A glycine sits in a helix of bacterial elongation factor Ts, a spot with no side chain amid long, charged neighbours. That helix and a nearby loop form most of the site where our binder, a nanobody, meets this target.

Target sequence: MARTDEFKTLVNNIAMQIAAMSPRYVRREDIPESVIAHEREVFRAQALEEGKPEAVVDRIVEGRIEKFYQEACLLEQAFIRDEERTVDDIIKDAITRTGENMLVRRFARFQLGESLEA

Starting nanobody: QVQLQESGGGLVQAGGSLRLSCKASGIRSIIYQMTWYRQAPGKERELVALIFRSGRTYTVDSVKGRFTISRDNVQNTVYLEMNNLKPEDTAVYYCNAITLKNDREYWGQGTQVTVSS

The two are predicted to dock like this:
């Protein structure tokens, strides 16, 4: 009974997160390499246009790429109801508390991807 | 209150090792980047190494192979393992954290590392 209510709460929180934060992917490994390469080119061009010295441009690009992952990937986003934790942290905590690893894993694998498909 | 607390500094002989740590507390956002800087007397503060929440790192050439940065995302703690220390590594080492929300930047008070011949 309590496990079912906690699972429903998790599902509702994730749906709210997706609606509010519009992730494009579940995890960073889902992003095509061509997309990452394009983002690197854009960030590099922006840094150079801002007049940043070449010595620091790569560091700036690395930081912007990491931020891109955390904005675009559901699991890496700050959870809107607890910005100290990522969505991934919330899911892992739910697995621990419920002992229902298979149910939460099935949700993460099967339904999260479908929720992001247009 | 937000605090970054460095520890692990001290006096060490050339060739020795130290492990610095820095714990961030009171931050109400994900820290996406943690960085070690250092400042030797009479010199500009310089970046030593940084690490992202993902575990990706960057280390400057002058300490590459000798210094290793790591972090514990649960404890919001960053570490700097410093091996084969040289007198030119003598400096105050500062911890820096950047939060995901609004790119807020926080600094520690610094810890002294002194490497003697």
């Amino acid at each position: 009974m309590a496990r079912t209510d906690e699972f429903k709460t998790l599902v509702n929180n994730i749906a709210m997160q997706i609606a509010a934060m519009s992730p494009r992917y579940v995890r960073r490994e889902d992003i095509p390499e061509s997309v990452i390469a394009h983002e690197r080119e854009v960030f590099r061009a922006q840094a150079l246009e801002e007049g940043k010295p070449e010595a620091v441009v790569d560091r700036i690009v690395e930081g912007r790429i990491e931020k891109f992952y955390q904005e675009a990937c559901l699991l890496e986003q700050a959870f809107i109801r607890d910005e100290e934790r990522t969505v991934d942290d919330i899911i892992k905590d739910a697995i621990t508390r419920t002992g229902e690893n298979m149910l939460v894993r099935r949700f993460a694998r099967f339904q999260l991807g479908e929720s992001l498909e247009a | 209150q937000v605090q970054l607390q460095e520890s692990g500094g001290g006096l060490v002989q050339a060739g020795g090792s130290l492990r610095l740590s820095c714990k961030a507390s009171g931050i109400r956002s994900i820290i996406y980047q943690m960085t070690w800087y250092r400042q030797a007397p009479g010199k500009e503060r310089e970046l030593v190494a940084l690490i992202f929440r993902s575990g990706r790192t960057y280390t400057v050439d002058s300490v590459k192979g000798r210094f290793t940065i790591s972090r514990d995302n649960v404890q919001n703690t960053v570490y700097l393992e410093m091996n084969n220390l040289k007198p030119e590594d003598t400096a105050v080492y500062y911890c820096n954290a950047i939060t995901l929300k609004n790119d807020r930047e926080y600094w520690g008070q610094g810890t002294q590392v002194t490497v003697s011949s």

Every structure and every statement about binding here comes from computation, not experiment. Numbering runs sequentially along each chain rather than by an antibody scheme. Each step mutates the parent sequence, meaning the best design so far.

## Step 1: F52Y

Q: The binder's F52, in CDR2, lies against that target glycine, G63, and against E66. What does adding a hydroxyl do?

A: Predicted affinity increases, and F52Y is carried forward. Tyrosine keeps the packing and adds a hydrogen bond to the G63 backbone, the likely source of the gain.

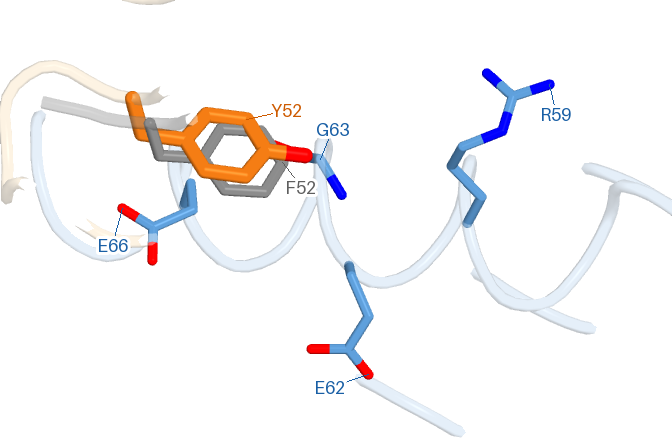
F52Y near target G63 and E66, with the old side chain gray, the new one orange and target residues blue. Each close-up shows one of several predicted models, with close polar atoms joined by dashes; the description keeps to bonds found in a majority of the models.

## Step 2: Y52K

Q: The binder's Y52 now covers target G63 and E66. How does lysine fare there?

A: Computed binding goes down sharply, and no reliable pose emerges. Despite the glutamates nearby, a flexible cation apparently cannot replace a flat ring.

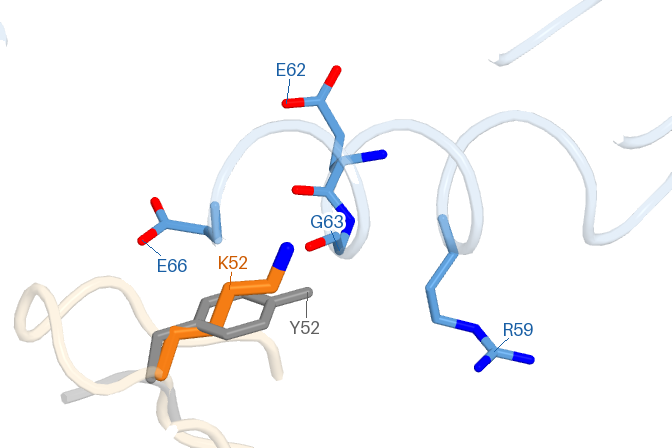
Y52K laid onto the parent's pose, near target E62, G63 and E66.

## Step 3: R53W

Q: In CDR2, R53 rests on target T86 and forms a salt bridge with D89. What if it becomes tryptophan?

A: Predicted affinity holds about level, so the parent sequence stays. Tryptophan retains the T86 contact without the salt bridge, suggesting that this charge pair is dispensable.

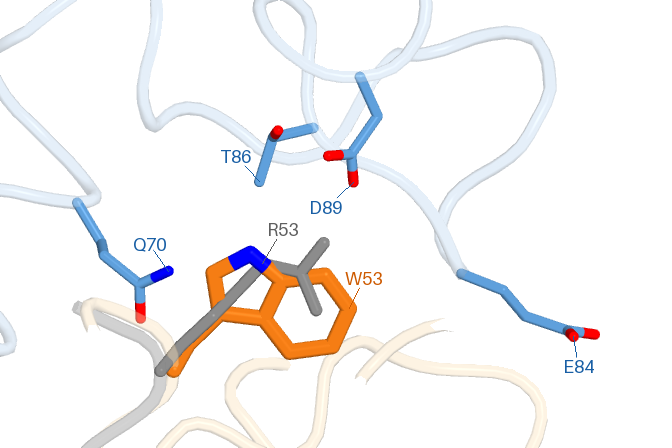
R53W beside target T86 and D89.

## Step 4: Y32F

Q: Y32, in CDR1, touches target K67 and Q70. What follows from removing its hydroxyl?

A: The modelled interaction gets stronger, and Y32F joins the parent sequence. The ring now also reaches target E66, although the binder's Y52 loses its hydrogen bond in this model. Phenylalanine may be easier to bury, having no hydroxyl to strip of water.

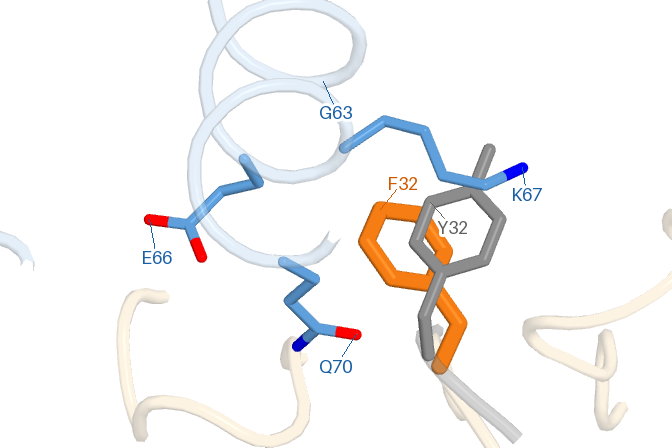
Y32F beside target E66, K67 and Q70.

## Step 5: R28E

Q: The binder's R28, in CDR1, makes a salt bridge with target E84. What does reversing its charge do?

A: The mutation is predicted to diminish binding greatly. Glutamate only grazes target E83 and E84, and repulsion from this acidic loop is the probable cause. The binder's Y52 regains its hydrogen bond, but that does not compensate.

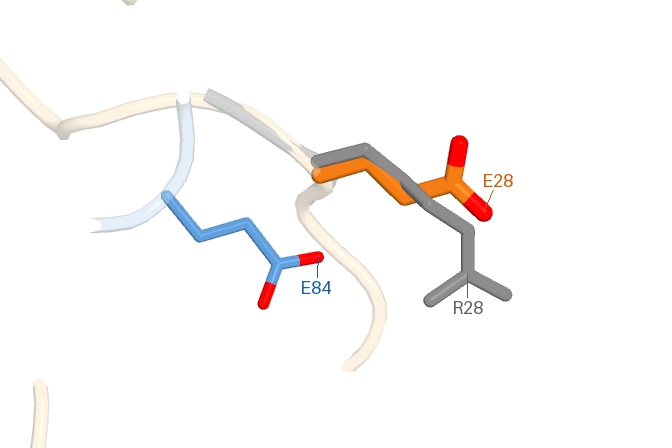
R28E beside target E84.

## Step 6: R53H

Q: The binder's R53 still contacts target T86 and D89. How does histidine compare?

A: Computed binding goes up, and R53H is kept. Histidine merely brushes target Q70 and T86. Elsewhere, framework L47 settles against target R59, and the binder's F32 leaves target Q70. These contacts do not clearly explain the gain.

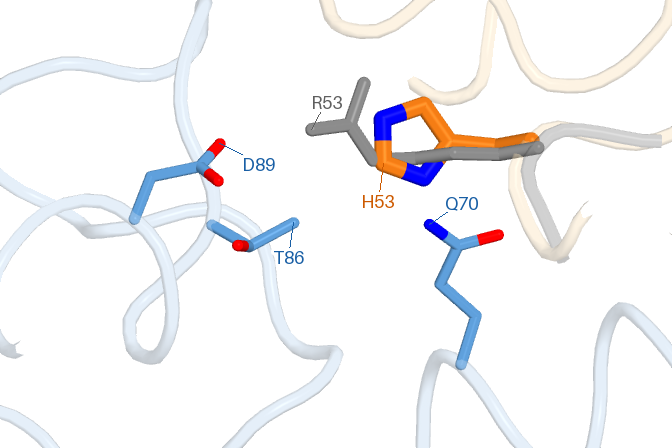
R53H near target Q70, T86 and D89.

## Step 7: R56K

Q: R56, in CDR2, forms salt bridges with target E62 and E66 and lies along the latter. What happens with lysine?

A: Computed binding is essentially unchanged, and arginine stays. Lysine keeps the E62 bridge and the E66 packing but loses the E66 bridge, while the binder's H53 gains a hydrogen bond to target Q70. Either cation seems to suit this acidic patch.

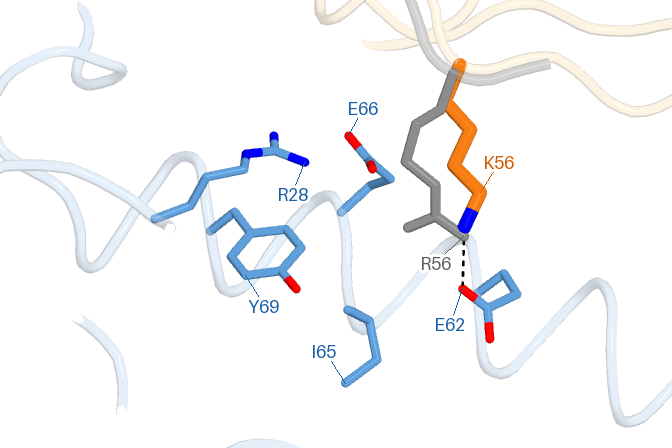
R56K beside target E62 and E66.

## Step 8: Y58D

Q: The binder's Y58, in CDR2, leans on target R59. What comes of exchanging the ring for aspartate?

A: The modelled interaction is about as strong as before, so the mutation is not adopted. A salt bridge to R59 replaces the packing, apparently an even trade.

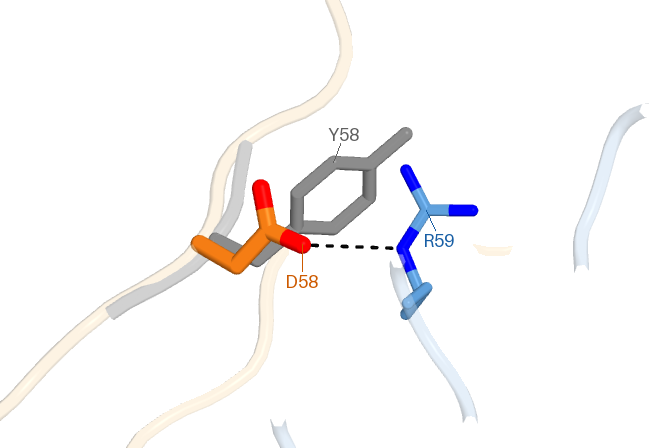
Y58D beside target R59.

## Step 9: S54Y

Q: S54, in CDR2, hydrogen-bonds to target E66. What if tyrosine supplies the hydroxyl instead?

A: Predicted affinity decreases steeply, and the nanobody cannot be placed with confidence. The ring is probably too bulky for the space serine occupies.

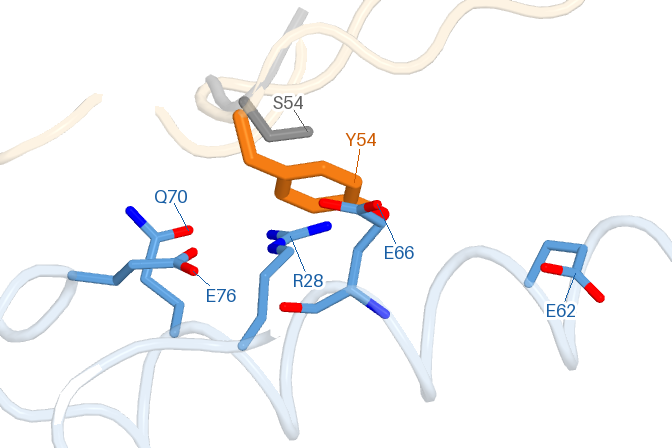
S54Y laid onto the parent's pose, near target E62, E66 and Q70.

## Step 10: I30R

Q: I30, in CDR1, nestles among target A78, E84, R85 and T86, with a main-chain hydrogen bond to E83. How does arginine do here?

A: The modelled interaction gets much weaker, leaving no dependable structure. Although the loop carries acids, its niche likely needs a compact hydrophobic group and cannot house a long, charged one.

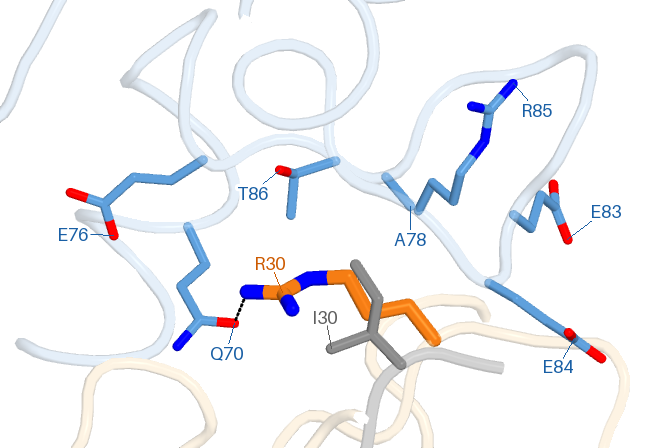
I30R near target A78, E83, E84, R85 and T86.

## Step 11: Y52Q

Q: The binder's Y52 sits on target G63 and E66, and in the current parent sequence it again hydrogen-bonds to the G63 backbone. What does glutamine do?

A: Computed binding goes far down, with no trustworthy pose. Glutamine can form hydrogen bonds, so this result, like that for lysine, points to a need for the ring.

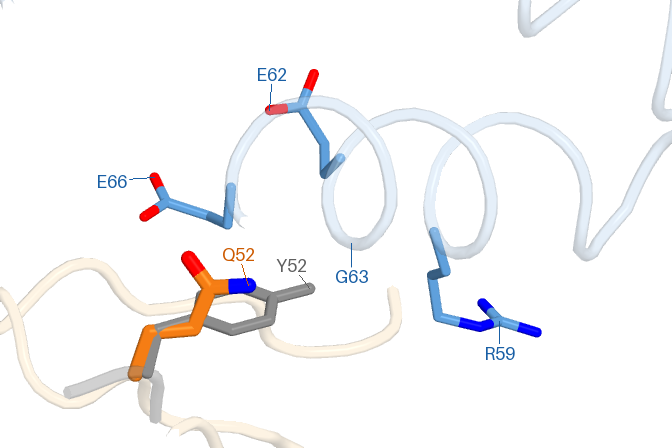
Y52Q near target G63 and E66.

## Step 12: L50G

Q: L50, in CDR2, presses against target R59. What is the effect of removing its side chain?

A: Predicted affinity decreases. Glycine makes no lasting contact with the target, so leucine's cover over the arginine presumably matters, though added backbone flexibility could also contribute.

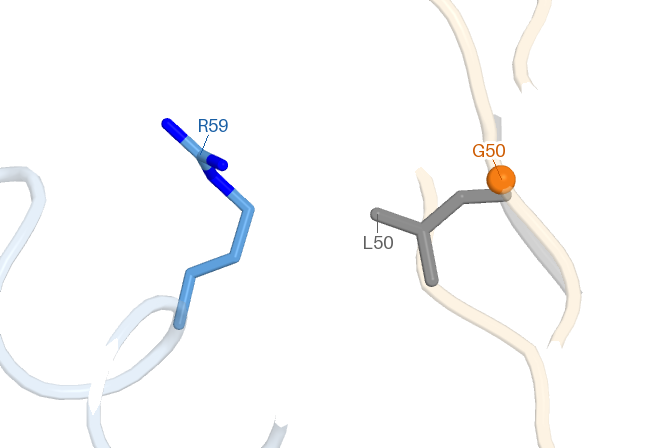
L50G beside target R59.

## Step 13: I30L

Q: The binder's I30 fills the niche formed by target A78 and E84 through T86. How does its isomer, leucine, compare?

A: Predicted binding hardly moves, and isoleucine remains. Leucine preserves the main-chain bond and most of the packing, exchanging target E84 for Q70. The binder's H53 gains a hydrogen bond to Q70, while its K101 stops resting on target E83. The niche appears to accept either aliphatic shape.

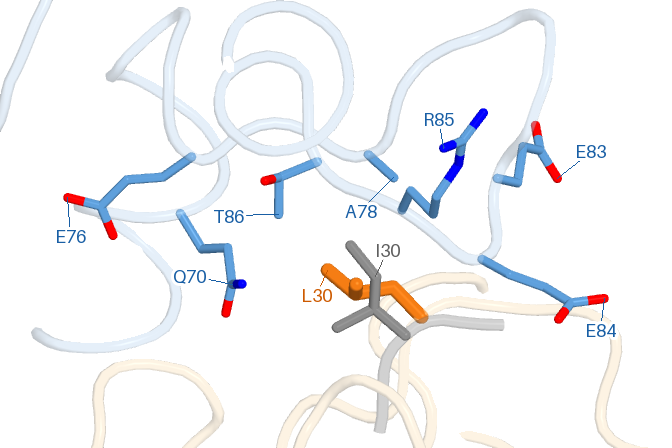
I30L among target Q70, A78, R85 and T86.

## Step 14: D103E

Q: D103, in CDR3, forms a salt bridge with target K67. Does a longer acid change anything?

A: Computed binding stays much the same, as does the parent sequence, which keeps aspartate. Glutamate makes the same bridge, the flexible lysine probably accommodating the extra length.

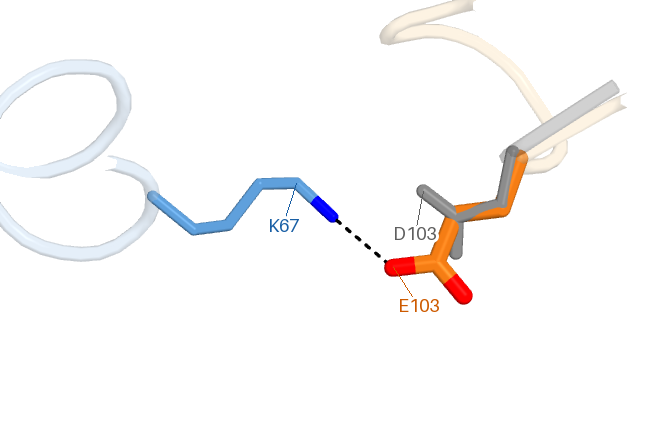
D103E beside target K67.

## Step 15: Y52F

Q: The binder's Y52 covers target G63 and E66 and bonds to the G63 backbone. With positions 32 and 53 now changed, what does a return to phenylalanine do?

A: The modelled interaction gets weaker. The packing survives but the hydrogen bond goes, which agrees with step 1 and suggests that the hydroxyl adds to what the ring provides.

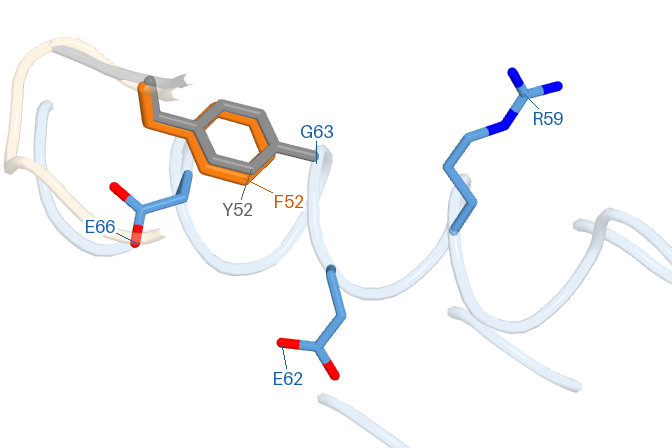
Y52F beside target G63 and E66.

## Step 16: Y58R

Q: The binder's Y58 lies against target R59. What happens when it too becomes arginine?

A: There is little change in predicted affinity, and tyrosine stays. Arginine touches target R59 and E62, forming a salt bridge with E62, which the binder's Y52 now also touches and hydrogen-bonds to. Position 58 seems tolerant, and extra contacts need not bring a gain.

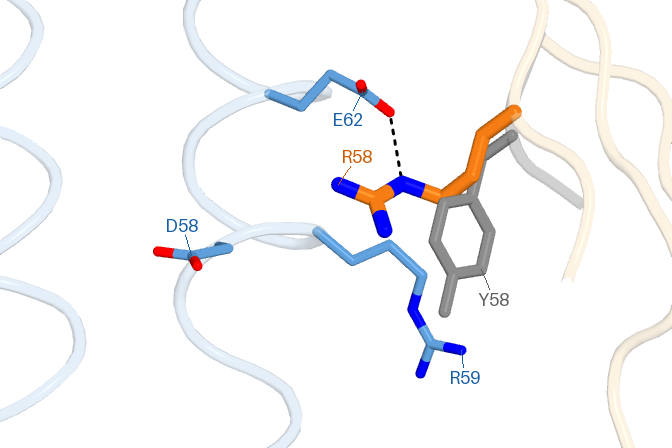
Y58R beside target R59 and E62.

## Step 17: F32N

Q: The binder's F32 rests on target E66 and K67. How does a small, polar asparagine fare?

A: This mutation is predicted to diminish binding. Asparagine hydrogen-bonds to target Q70 but gives up the ring's packing, which is probably worth more.

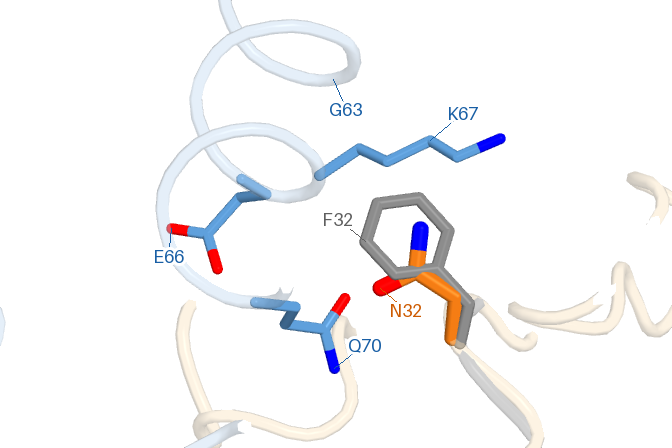
F32N near target E66, K67 and Q70.

## Step 18: F32D

Q: And if the binder's F32, against target E66 and K67, becomes aspartate?

A: Predicted affinity decreases greatly, and no convincing pose is found. Beyond losing the ring, the mutation may bury a negative charge next to E66, outweighing any attraction to K67.

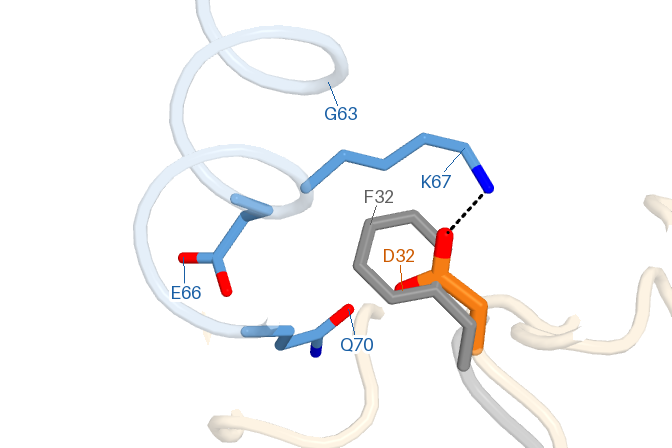
F32D near target E66 and K67.

## Step 19: I27V

Q: I27, in CDR1, makes only glancing contact with target E84. What does trimming it to valine do?

A: Computed binding is about the same, and the mutation is set aside. Valine skims E84 just as lightly, so this position likely contributes little to the interface.

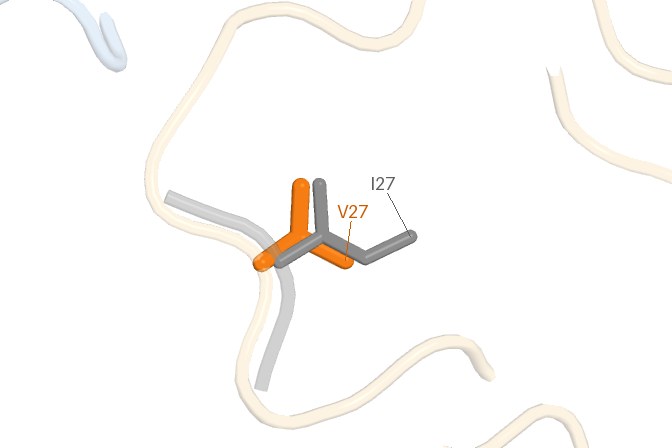
I27V, with no target residue close enough to be drawn.

## What the target wants

The best design carries Y32F, F52Y and R53H. Its modelled interaction is much stronger than that of the starting nanobody, and its interface is predicted with confidence.

Final nanobody: QVQLQESGGGLVQAGGSLRLSCKASGIRSIIFQMTWYRQAPGKERELVALIYHSGRTYTVDSVKGRFTISRDNVQNTVYLEMNNLKPEDTAVYYCNAITLKNDREYWGQGTQVTVSS

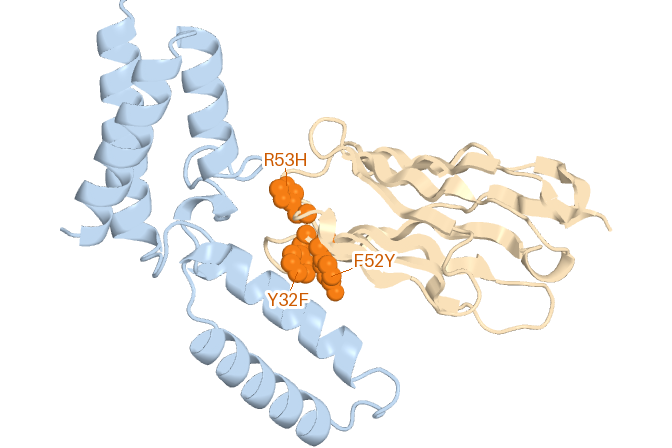
The final complex, with the target pale blue, the binder pale orange and the side chains changed by Y32F, F52Y and R53H as orange spheres.

Along the target helix, the predictions favor aromatic rings: tyrosine at binder position 52, over target G63, and phenylalanine at 32, against target E66 and K67. They also favor isoleucine or leucine at 30 for the loop niche, leucine at 50 against target R59, and a small serine at 54 bonding to target E66. Histidine is preferred at 53, for unclear reasons.

Complementary charges surround this core: arginine or lysine at binder position 56 for target E62, and either acid at 103 for target K67. Binder positions 27 and 58 tolerate the changes tried. The predictions argue against replacing either key ring with a polar or charged chain, putting arginine at 30, placing a bulky ring at 54, stripping the side chain from 50, or setting an acid at 28 opposite the target's acidic loop.